# Tuning a nanobody against a Thiobacillus protein

The target is a haemolysin-type calcium binding-related domain-containing protein from an unclassified Thiobacillus, and the sequence used here may be a single domain of it. The site is largely helical and rich in alanine, bordered by a short stretch of strand and the end of the chain.

Target sequence: MVWEHGFQRDGACEHCLYRGGAGDDQITGSQGDDVFSGGTGADRIAGGLGNDTYIFGRGDSMDTVIENDTTAGNADVAQFLSGISADQIWFRQVGNNLETSIIGTSDKLVIKDWYLGSANHVEQFKTTDGAQTLLDSNVANLVNAMASFAPPAAGQTTLPQNYQDALAGVIAANWQ

Starting binder, a 112-residue nanobody (VHH): EVQLVESGGGLVQAGGSLRLSCVASGIDFSKAILAWYRQPPGNERDWVATIGRKLSLYADSVKGRFTVSRDNAKNTLYLQMNSLEPEDTATYYCWDYDNQIWGQGTLVTVSS

Predicted complex (target, then binder):
């Protein structure tokens, strides 16, 4: 277990907070229920076993989550920090990966190999400000609806009117 | 059969407030995804706001001034409109996303 530009944590920790700091980090979690914050830079985070929380905020750049936990009953969470509303999160299939991005920015949380099987899923996406939850089983509804549009361009921090007309219902129906 | 009946429209001065209601029947209201649209005179129908169970979404032109809400016990959708501007003059419609059904509309006129 190694932190790029951070400090190493003992792998025996069952409920650890892992922080990457600045730079491109590679973080491997313990077997317990861990919390990860990649920090800035392009980070790769392997949560390991347990019910893990992947924290993502504005300015985090591109973080990649590697879920490879075949254990039944996982409850992994991607937690979007304050300042990120549900209608500001774009969902897109990119190859085998699920790409979630904050519209108008280069900030992306990528779930590696999502489409290769449910063992690679986080089970919930959550917002902080509204405490809304999107279940992994409902992600396809958003991906399919959003696939009819180009992602909003850099600097577009709200959805254009025609996007809102098409997407407001599916966003409201699936974020609970 | 699904029915949506809007009410509460009228004439109001700029800077004023108005609350619109939409009473729904024939739907499972507590699980419905409901919206307000408006059609300014001589123009196309524009999206205003959408409400789900925990999430409310607003057009940029109304954010901070309008609030959508629901009373599930009364099967009623509301639109609270504050700081009204003449550009808010329109016929306001409620919309049920799942059934694709419109109400009849209620006219709001904002005078300067």
């Amino acid at each position: 277990m190694v932190w790029e530009h951070g400090f190493q944590r003992d792998g025996a920790c069952e409920h650890c907070l892992y922080r990457g700091g600045a730079g491109d980090d590679q973080i491997t979690g313990s077997q317990g229920d861990d919390v990860f914050s990649g920090g800035t830079g392009a980070d790769r985070i392997a949560g390991g076993l347990g019910n893990d929380t992947y924290i993502f905020g504005r300015g985090d750049s591109m973080d990649t989550v590697i879920e490879n936990d075949t254990t039944a009953g996982n409850a992994d969470v991607a937690q979007f920090l304050s300042g990120i509303s549900a209608d500001q999160i774009w969902f897109r299939q990119v190859g085998n990966n699920l790409e979630t991005s904050i519209i108008g920015t280069s900030d992306k949380l990528v779930i590696k190999d999502w489409y290769l099987g449910s063992a690679n899923h986080v089970e919930q996406f959550k917002t902080t400000d509204g405490a809304q939850t999107l279940l992994d089983s409902n992600v396809a509804n958003l991906v399919n609806a959003m696939a009819s549009f180009a992602p909003p361009a850099a600097g577009q921090t709200t959805l254009p009117q025609n996007y809102q007309d098409a997407l407001a219902g599916v966003i409201a129906a699936n974020w609970q | 059969e699904v029915q949506l009946v809007e009410s509460g429209g009228g004439l109001v001065q700029a800077g004023g407030s108005l609350r619109l209601s939409c009473v729904a029947s024939g739907i499972d209201f507590s699980k419905a995804i409901l919206a307000w649209y408006r059609q300014p005179p001589g123009n196309e129908r524009d999206w205003v706001a959408t409400i789900g169970r925990k999430l409310s979404l607003y057009a940029d032109s109304v954010k901070g001034r309008f609030t959508v809400s629901r009373d599930n016990a009364k099967n009623t959708l509301y639109l609270q409109m504050n700081s009204l501007e003449p550009e808010d003059t329109a016929t306001y419609y409620c919309w049920d996303y799942d059934n694709q059904i419109w109400g009849q509309g209620t006219l709001v006129t904002v005078s300067s």

Numbering runs sequentially along each chain and follows no antibody scheme. None of these binders has been made or assayed, so every structure and outcome is a computed prediction.

In the starting model, the binder's CDR2 loop sets T50 against target A168, L55 against A86 and I171, and L57 against D87, A168 and I171. Binder K54 rests on target Q176 and makes a backbone hydrogen bond to Q132. Elsewhere, I33 in CDR1 meets target A172 and A173, Y97 in CDR3 meets G169, and framework W47 lies along Q164, D165 and A168.

Each mutant is built on, and compared with, the best design so far, called the current lead.

## 1. L57F

Does predicted binding survive L57F intact?

Result: No, it weakens sharply.

Binder L57, in CDR2, nestles against target D87, A168 and I171. With phenylalanine there, the nanobody has no reliable modelled position on the target. Both side chains are hydrophobic, so the likely problem is shape: a broad, rigid ring may not fit where a branched leucine does. The starting design remains the current lead.

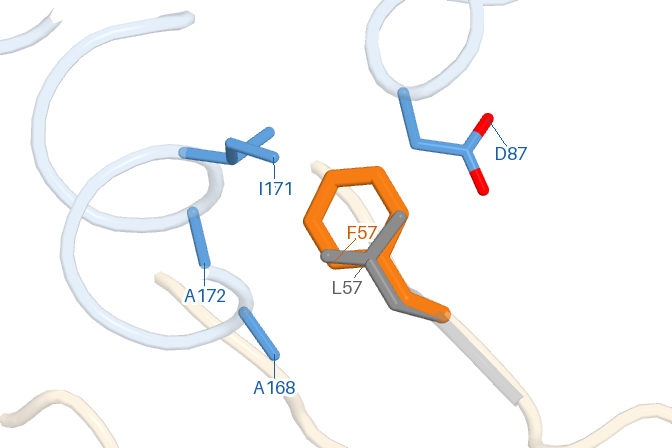
L57F laid onto the earlier pose, with the old side chain gray, the new one orange, and target D87, A168, I171 and A172 blue. The close-ups each come from a single predicted structure, whose polar contacts are dashed; the description keeps to bonds found in a majority of the models.

## 2. L55N

How does the L55N mutant stack up against the current lead on predicted binding?

Result: Far behind it.

Leucine at this CDR2 position covers target A86 and I171, both nonpolar. Asparagine is similar in size but ends in a polar amide, and the mutant yields no trustworthy complex. An amide pays to shed its water, and this patch probably offers little in return. L55 stays.

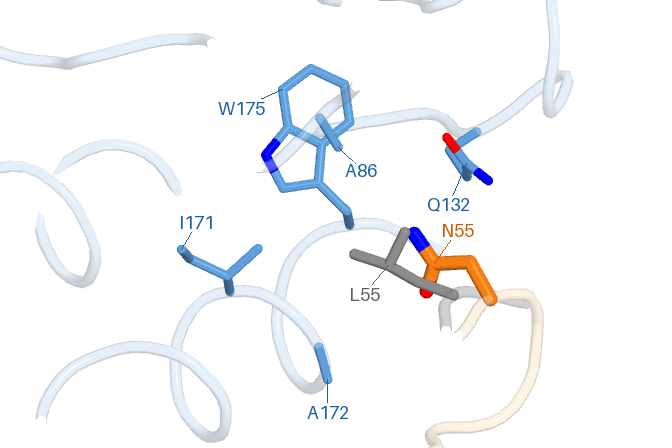
L55N overlaid on the earlier pose, with target A86, Q132, I171, A172 and W175.

## 3. T50L

How does T50L look for binding?

Result: Poor; predicted binding deteriorates severely.

The binder's T50, also in CDR2, sits against target A168. Once it becomes leucine, the model cannot place the binder with confidence. Leucine reaches farther than threonine and lacks its hydroxyl, so it may crowd the helix or unsettle the binder locally. The swap is dropped.

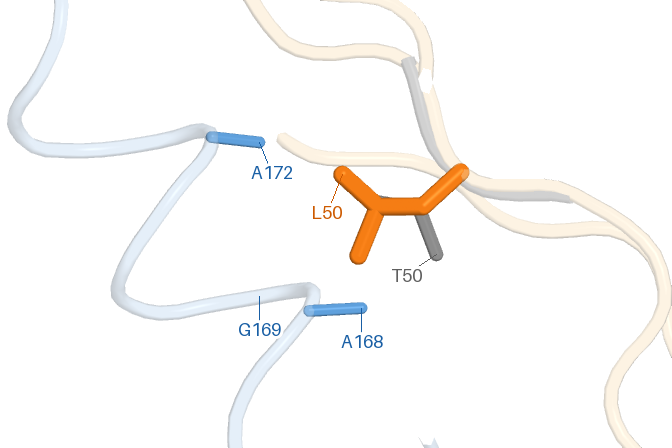
T50L overlaid on the earlier pose, with target A168, G169 and A172.

## 4. G52V

Does G52V help binding, hurt it, or leave it alone?

Result: It is predicted to hurt badly.

G52 in the binder's CDR2 only grazes target A172, yet the valine mutant finds no convincing docked arrangement. Glycine permits close approach and unusual backbone angles, and valine could interfere with either. A residue with little contact can still matter, and G52 is retained.

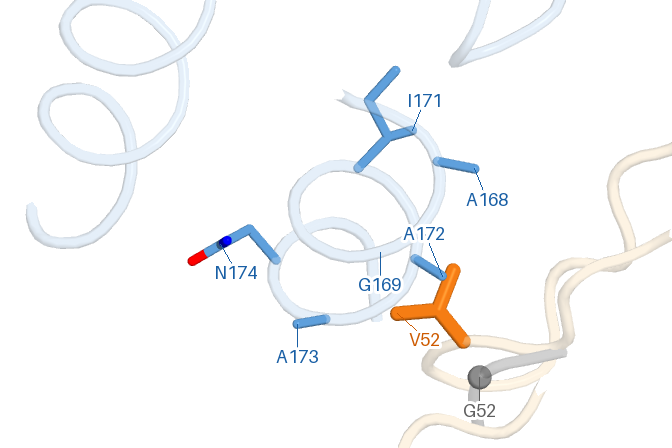
G52V overlaid on the earlier pose, with target residues including I171, A172 and A173.

## 5. L55F

Can you tell whether L55F damages the interface?

Result: Yes, binding is expected to suffer greatly.

This swap keeps the binder hydrophobic where L55 meets target A86 and I171, but the modelled complex becomes unreliable. Taken with L55N, it suggests that the position needs a particular shape as well as nonpolar character. The current lead is unchanged.

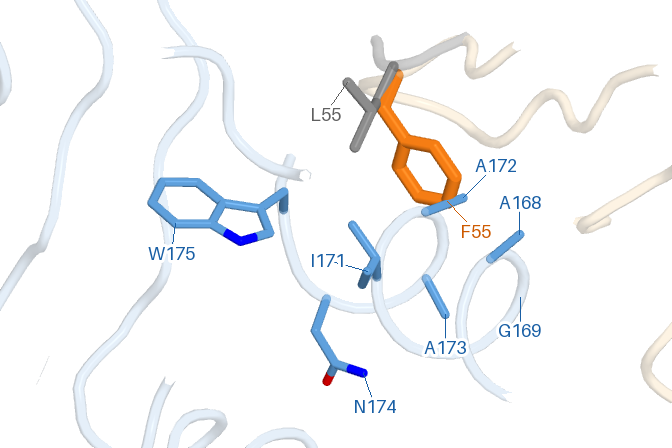
L55F overlaid on the earlier pose, with target residues including I171, A172 and W175.

## 6. L55Y

Does predicted binding come through L55Y intact?

Result: No, it falls steeply.

Tyrosine brings a ring tipped with a hydroxyl, which can form hydrogen bonds. Even so, no dependable arrangement replaces the fit of binder L55 against target A86 and I171. As with phenylalanine, the ring is plausibly too bulky, and leucine stays.

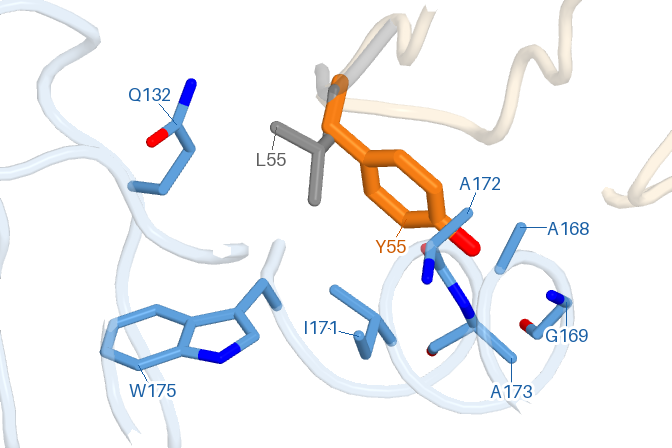
L55Y overlaid on the earlier pose, with target residues including Q132, I171, A172 and W175.

## 7. Y97H

Where does Y97H stand against the current lead on predicted binding?

Result: Ahead of it.

Binder Y97, in CDR3, lies against G169 of the target helix, and histidine keeps that contact. Glycine leaves the helix backbone exposed, offering a surface on which a flat ring can rest. The smaller ring may settle there more easily, though the unchanged contact does not itself explain the gain. Y97H is carried forward.

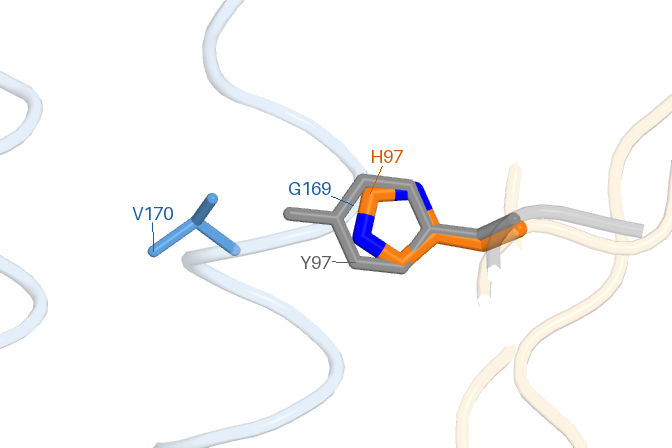
Y97H beside target G169 and V170.

## 8. D98Q

What is the outlook for binding with D98Q?

Result: Promising: predicted binding improves.

Neither aspartate nor glutamine at this CDR3 position makes lasting contact with the target, so the contacts offer no explanation. Removing a negative charge might alter the loop's shape or its longer-range electrostatics. The current lead becomes Y97H/D98Q.

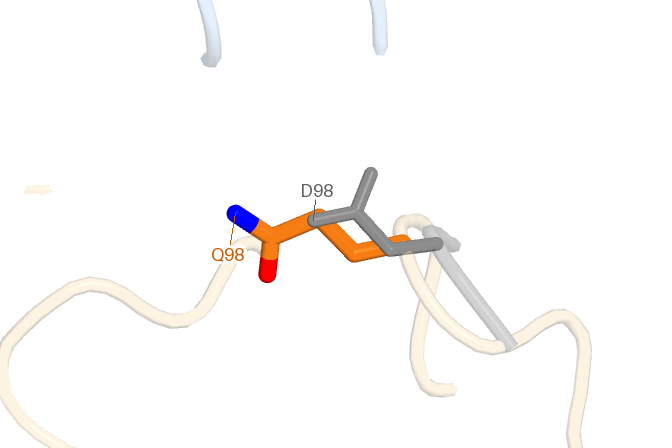
D98Q, with no target residue close enough to be drawn.

## 9. L57F on Y97H/D98Q

How would you rate L57F on this background: helpful, harmful or neutral?

Result: Very harmful to predicted binding.

Binder L57 still lies against target D87, A168 and I171, and phenylalanine again leaves the docking uncertain. The CDR3 swaps apparently do nothing to accommodate a ring in this part of CDR2. The current lead stands.

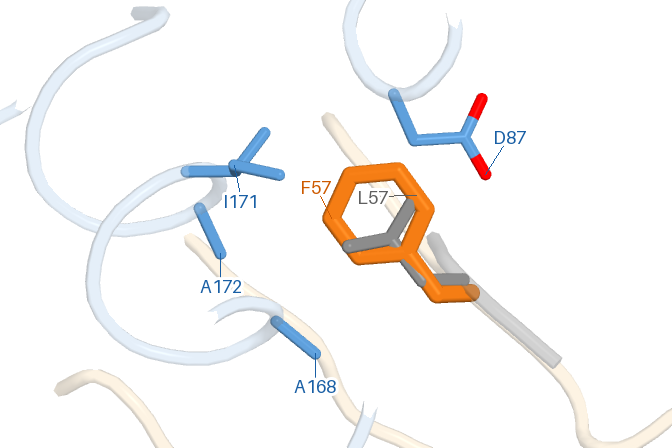
L57F with target D87, A168, I171 and A172.

## 10. Y58H

Would you say Y58H damages the interface?

Result: Yes, binding is predicted to suffer.

Binder position 58, in CDR2, only brushes target Q164, whether it holds tyrosine or histidine. The differences appear elsewhere: binder W47 gains a backbone hydrogen bond to target D165, while binder K54 loses its hydrogen bond to the backbone of target A131, a bond present in the current lead. The swap may shift how the nanobody sits, at a net cost. Y58 is kept.

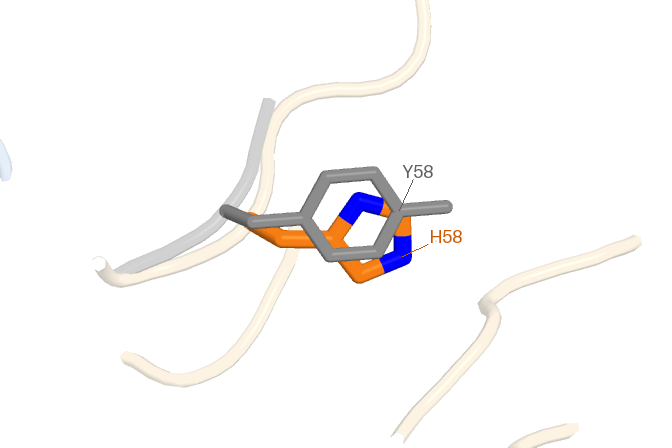
Y58H, with no target residue near enough to be shown.

## 11. K54Y

Does modelled binding survive K54Y intact?

Result: No, it weakens drastically.

In the current lead, K54 of CDR2 bonds to the backbone of target A131, makes a backbone hydrogen bond to Q132 and leans on Q176. The tyrosine mutant cannot be placed reliably. Lysine's flexible chain and terminal amine suit reaching a backbone carbonyl, something a stiff ring probably cannot reproduce here. The swap is discarded.

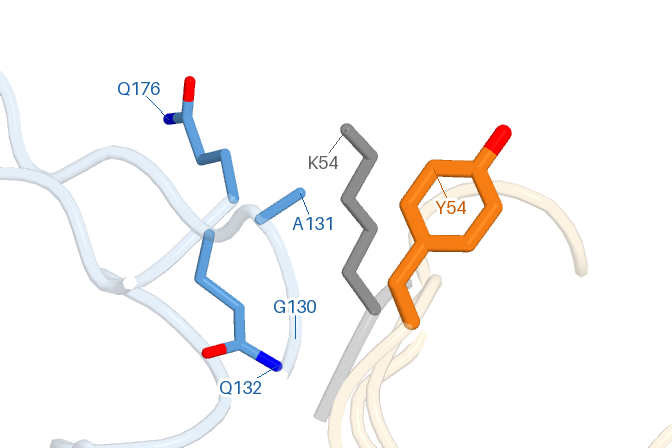
K54Y overlaid on the earlier pose, with target G130, A131, Q132 and Q176.

## 12. K54T

How does K54T compare with the current lead on predicted binding?

Result: Behind it.

Threonine keeps the contact with target Q176 but loses the hydrogen bonds to A131 and Q132. Next door, binder L55 also comes away from target A86. A short side chain seems to be accommodated without tying the loop to the target strand as lysine does. K54 stays.

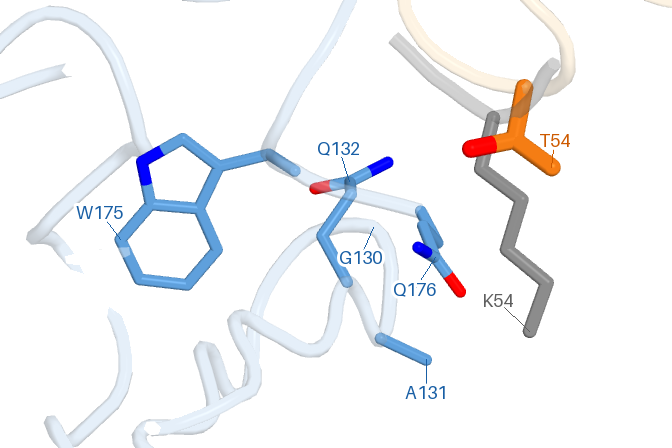
K54T with target G130, A131, Q132, W175 and Q176.

## 13. L57H

How do the prospects for binding look with L57H?

Result: Poor; computed binding drops a long way.

Histidine puts a polar ring where the binder's leucine meets target D87, A168 and I171. It could in principle hydrogen bond with D87, but no credible complex emerges. As with L57F, a flat ring appears to be a poor substitute for leucine's branched shape. The current lead holds.

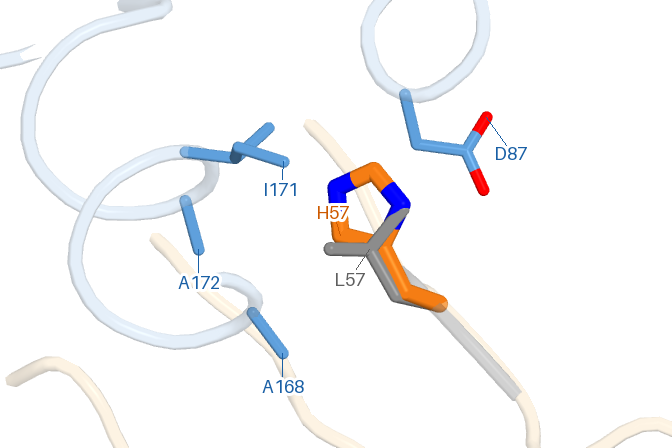
L57H overlaid on the earlier pose, with target D87, A168, I171 and A172.

## 14. L55V

Is L55V a help, a hindrance, or neutral?

Result: A hindrance to predicted binding.

In the current lead, binder L55 touches target A86, Q132 and I171. Valine keeps Q132 but trades A86 and I171 for A172 and W175. Staying compact and aliphatic may be why it costs less than asparagine or the rings, although it seems too short to reach all of leucine's partners. L55 is retained.

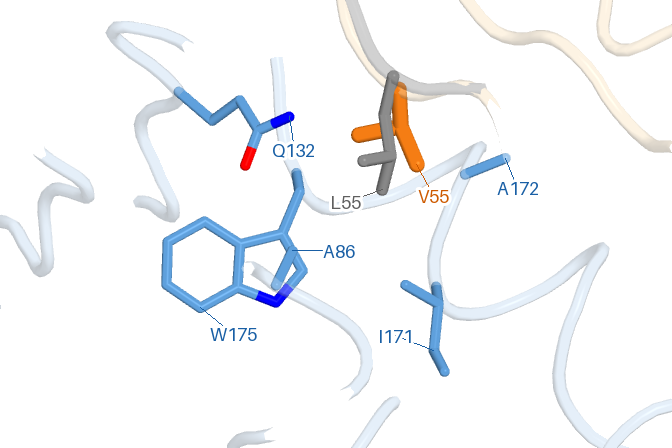
L55V with target A86, Q132, I171, A172 and W175.

## 15. L57P

Would you expect L57P to damage the interface?

Result: Yes, predicted binding suffers heavily.

Proline removes the binder side chain that meets target D87, A168 and I171, and the model settles on no clear way of docking. It also restricts the backbone and lacks an amide hydrogen, so distortion of CDR2 may add to the lost packing. The swap is set aside.

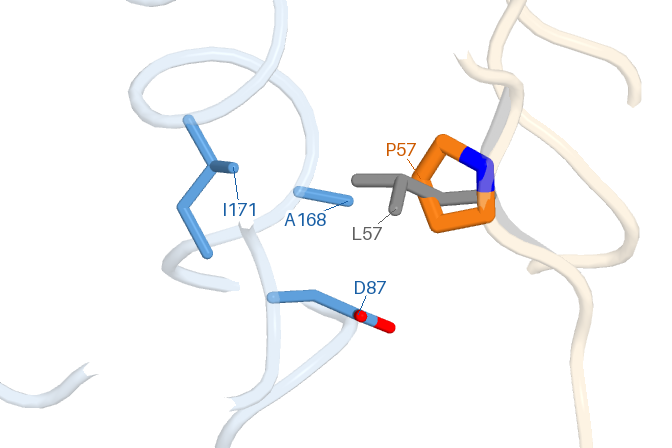
L57P overlaid on the earlier pose, with target D87, A168 and I171.

## 16. I33A

Does predicted binding stay intact after I33A?

Result: Yes, and it improves.

In the current lead, I33 of CDR1 touches target G169, A172 and A173. Alanine gives up G169 and keeps A172 and A173. These small target residues form a fairly flat surface, where a methyl group may be enough and isoleucine may get in the way. I33A is carried forward.

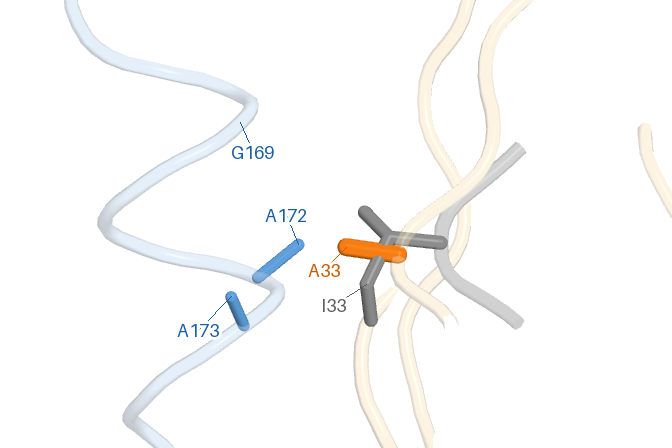
I33A with target G169, A172 and A173.

## The resulting design

The best design overall is I33A/Y97H/D98Q. It is predicted to bind far better than the starting nanobody, and its interface is modelled with confidence.

Final sequence: EVQLVESGGGLVQAGGSLRLSCVASGIDFSKAALAWYRQPPGNERDWVATIGRKLSLYADSVKGRFTVSRDNAKNTLYLQMNSLEPEDTATYYCWDHQNQIWGQGTLVTVSS

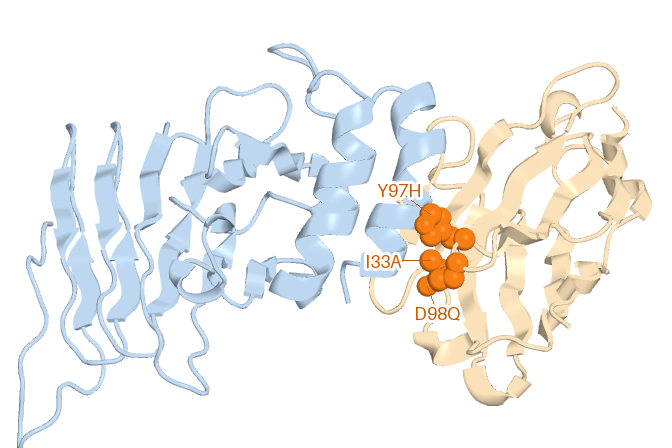
The whole final complex, with the target pale blue, the binder pale orange, and the side chains changed by I33A/Y97H/D98Q as orange spheres.

## What this target wants from a binder

The predictions favor an interface carried by CDR2, with leucine at binder positions 55 and 57. In the final model, L55 covers target A86, I171 and A172, while L57 meets D87 and A168. Lysine is preferred at binder position 54, where it hydrogen bonds to target A131 and Q132. Binder R53 bonds to target Q176 and framework W47 lies on Q164 and A168, though no mutant probes either.

Facing the target helix from A168 to A173, the predictions favor compact binder residues: alanine at 33, threonine at 50, glycine at 52, and histidine over tyrosine at 97. They also prefer tyrosine to histidine at 58 and glutamine to aspartate at 98, apparently for indirect reasons.

They argue against rings at 54, 55 or 57, a shortened side chain at 54 or 55, a polar one at 55, proline at 57, and extra bulk at 50 or 52. On this alanine-rich surface, predicted binding seems to reward a close fit more than larger hydrophobic side chains.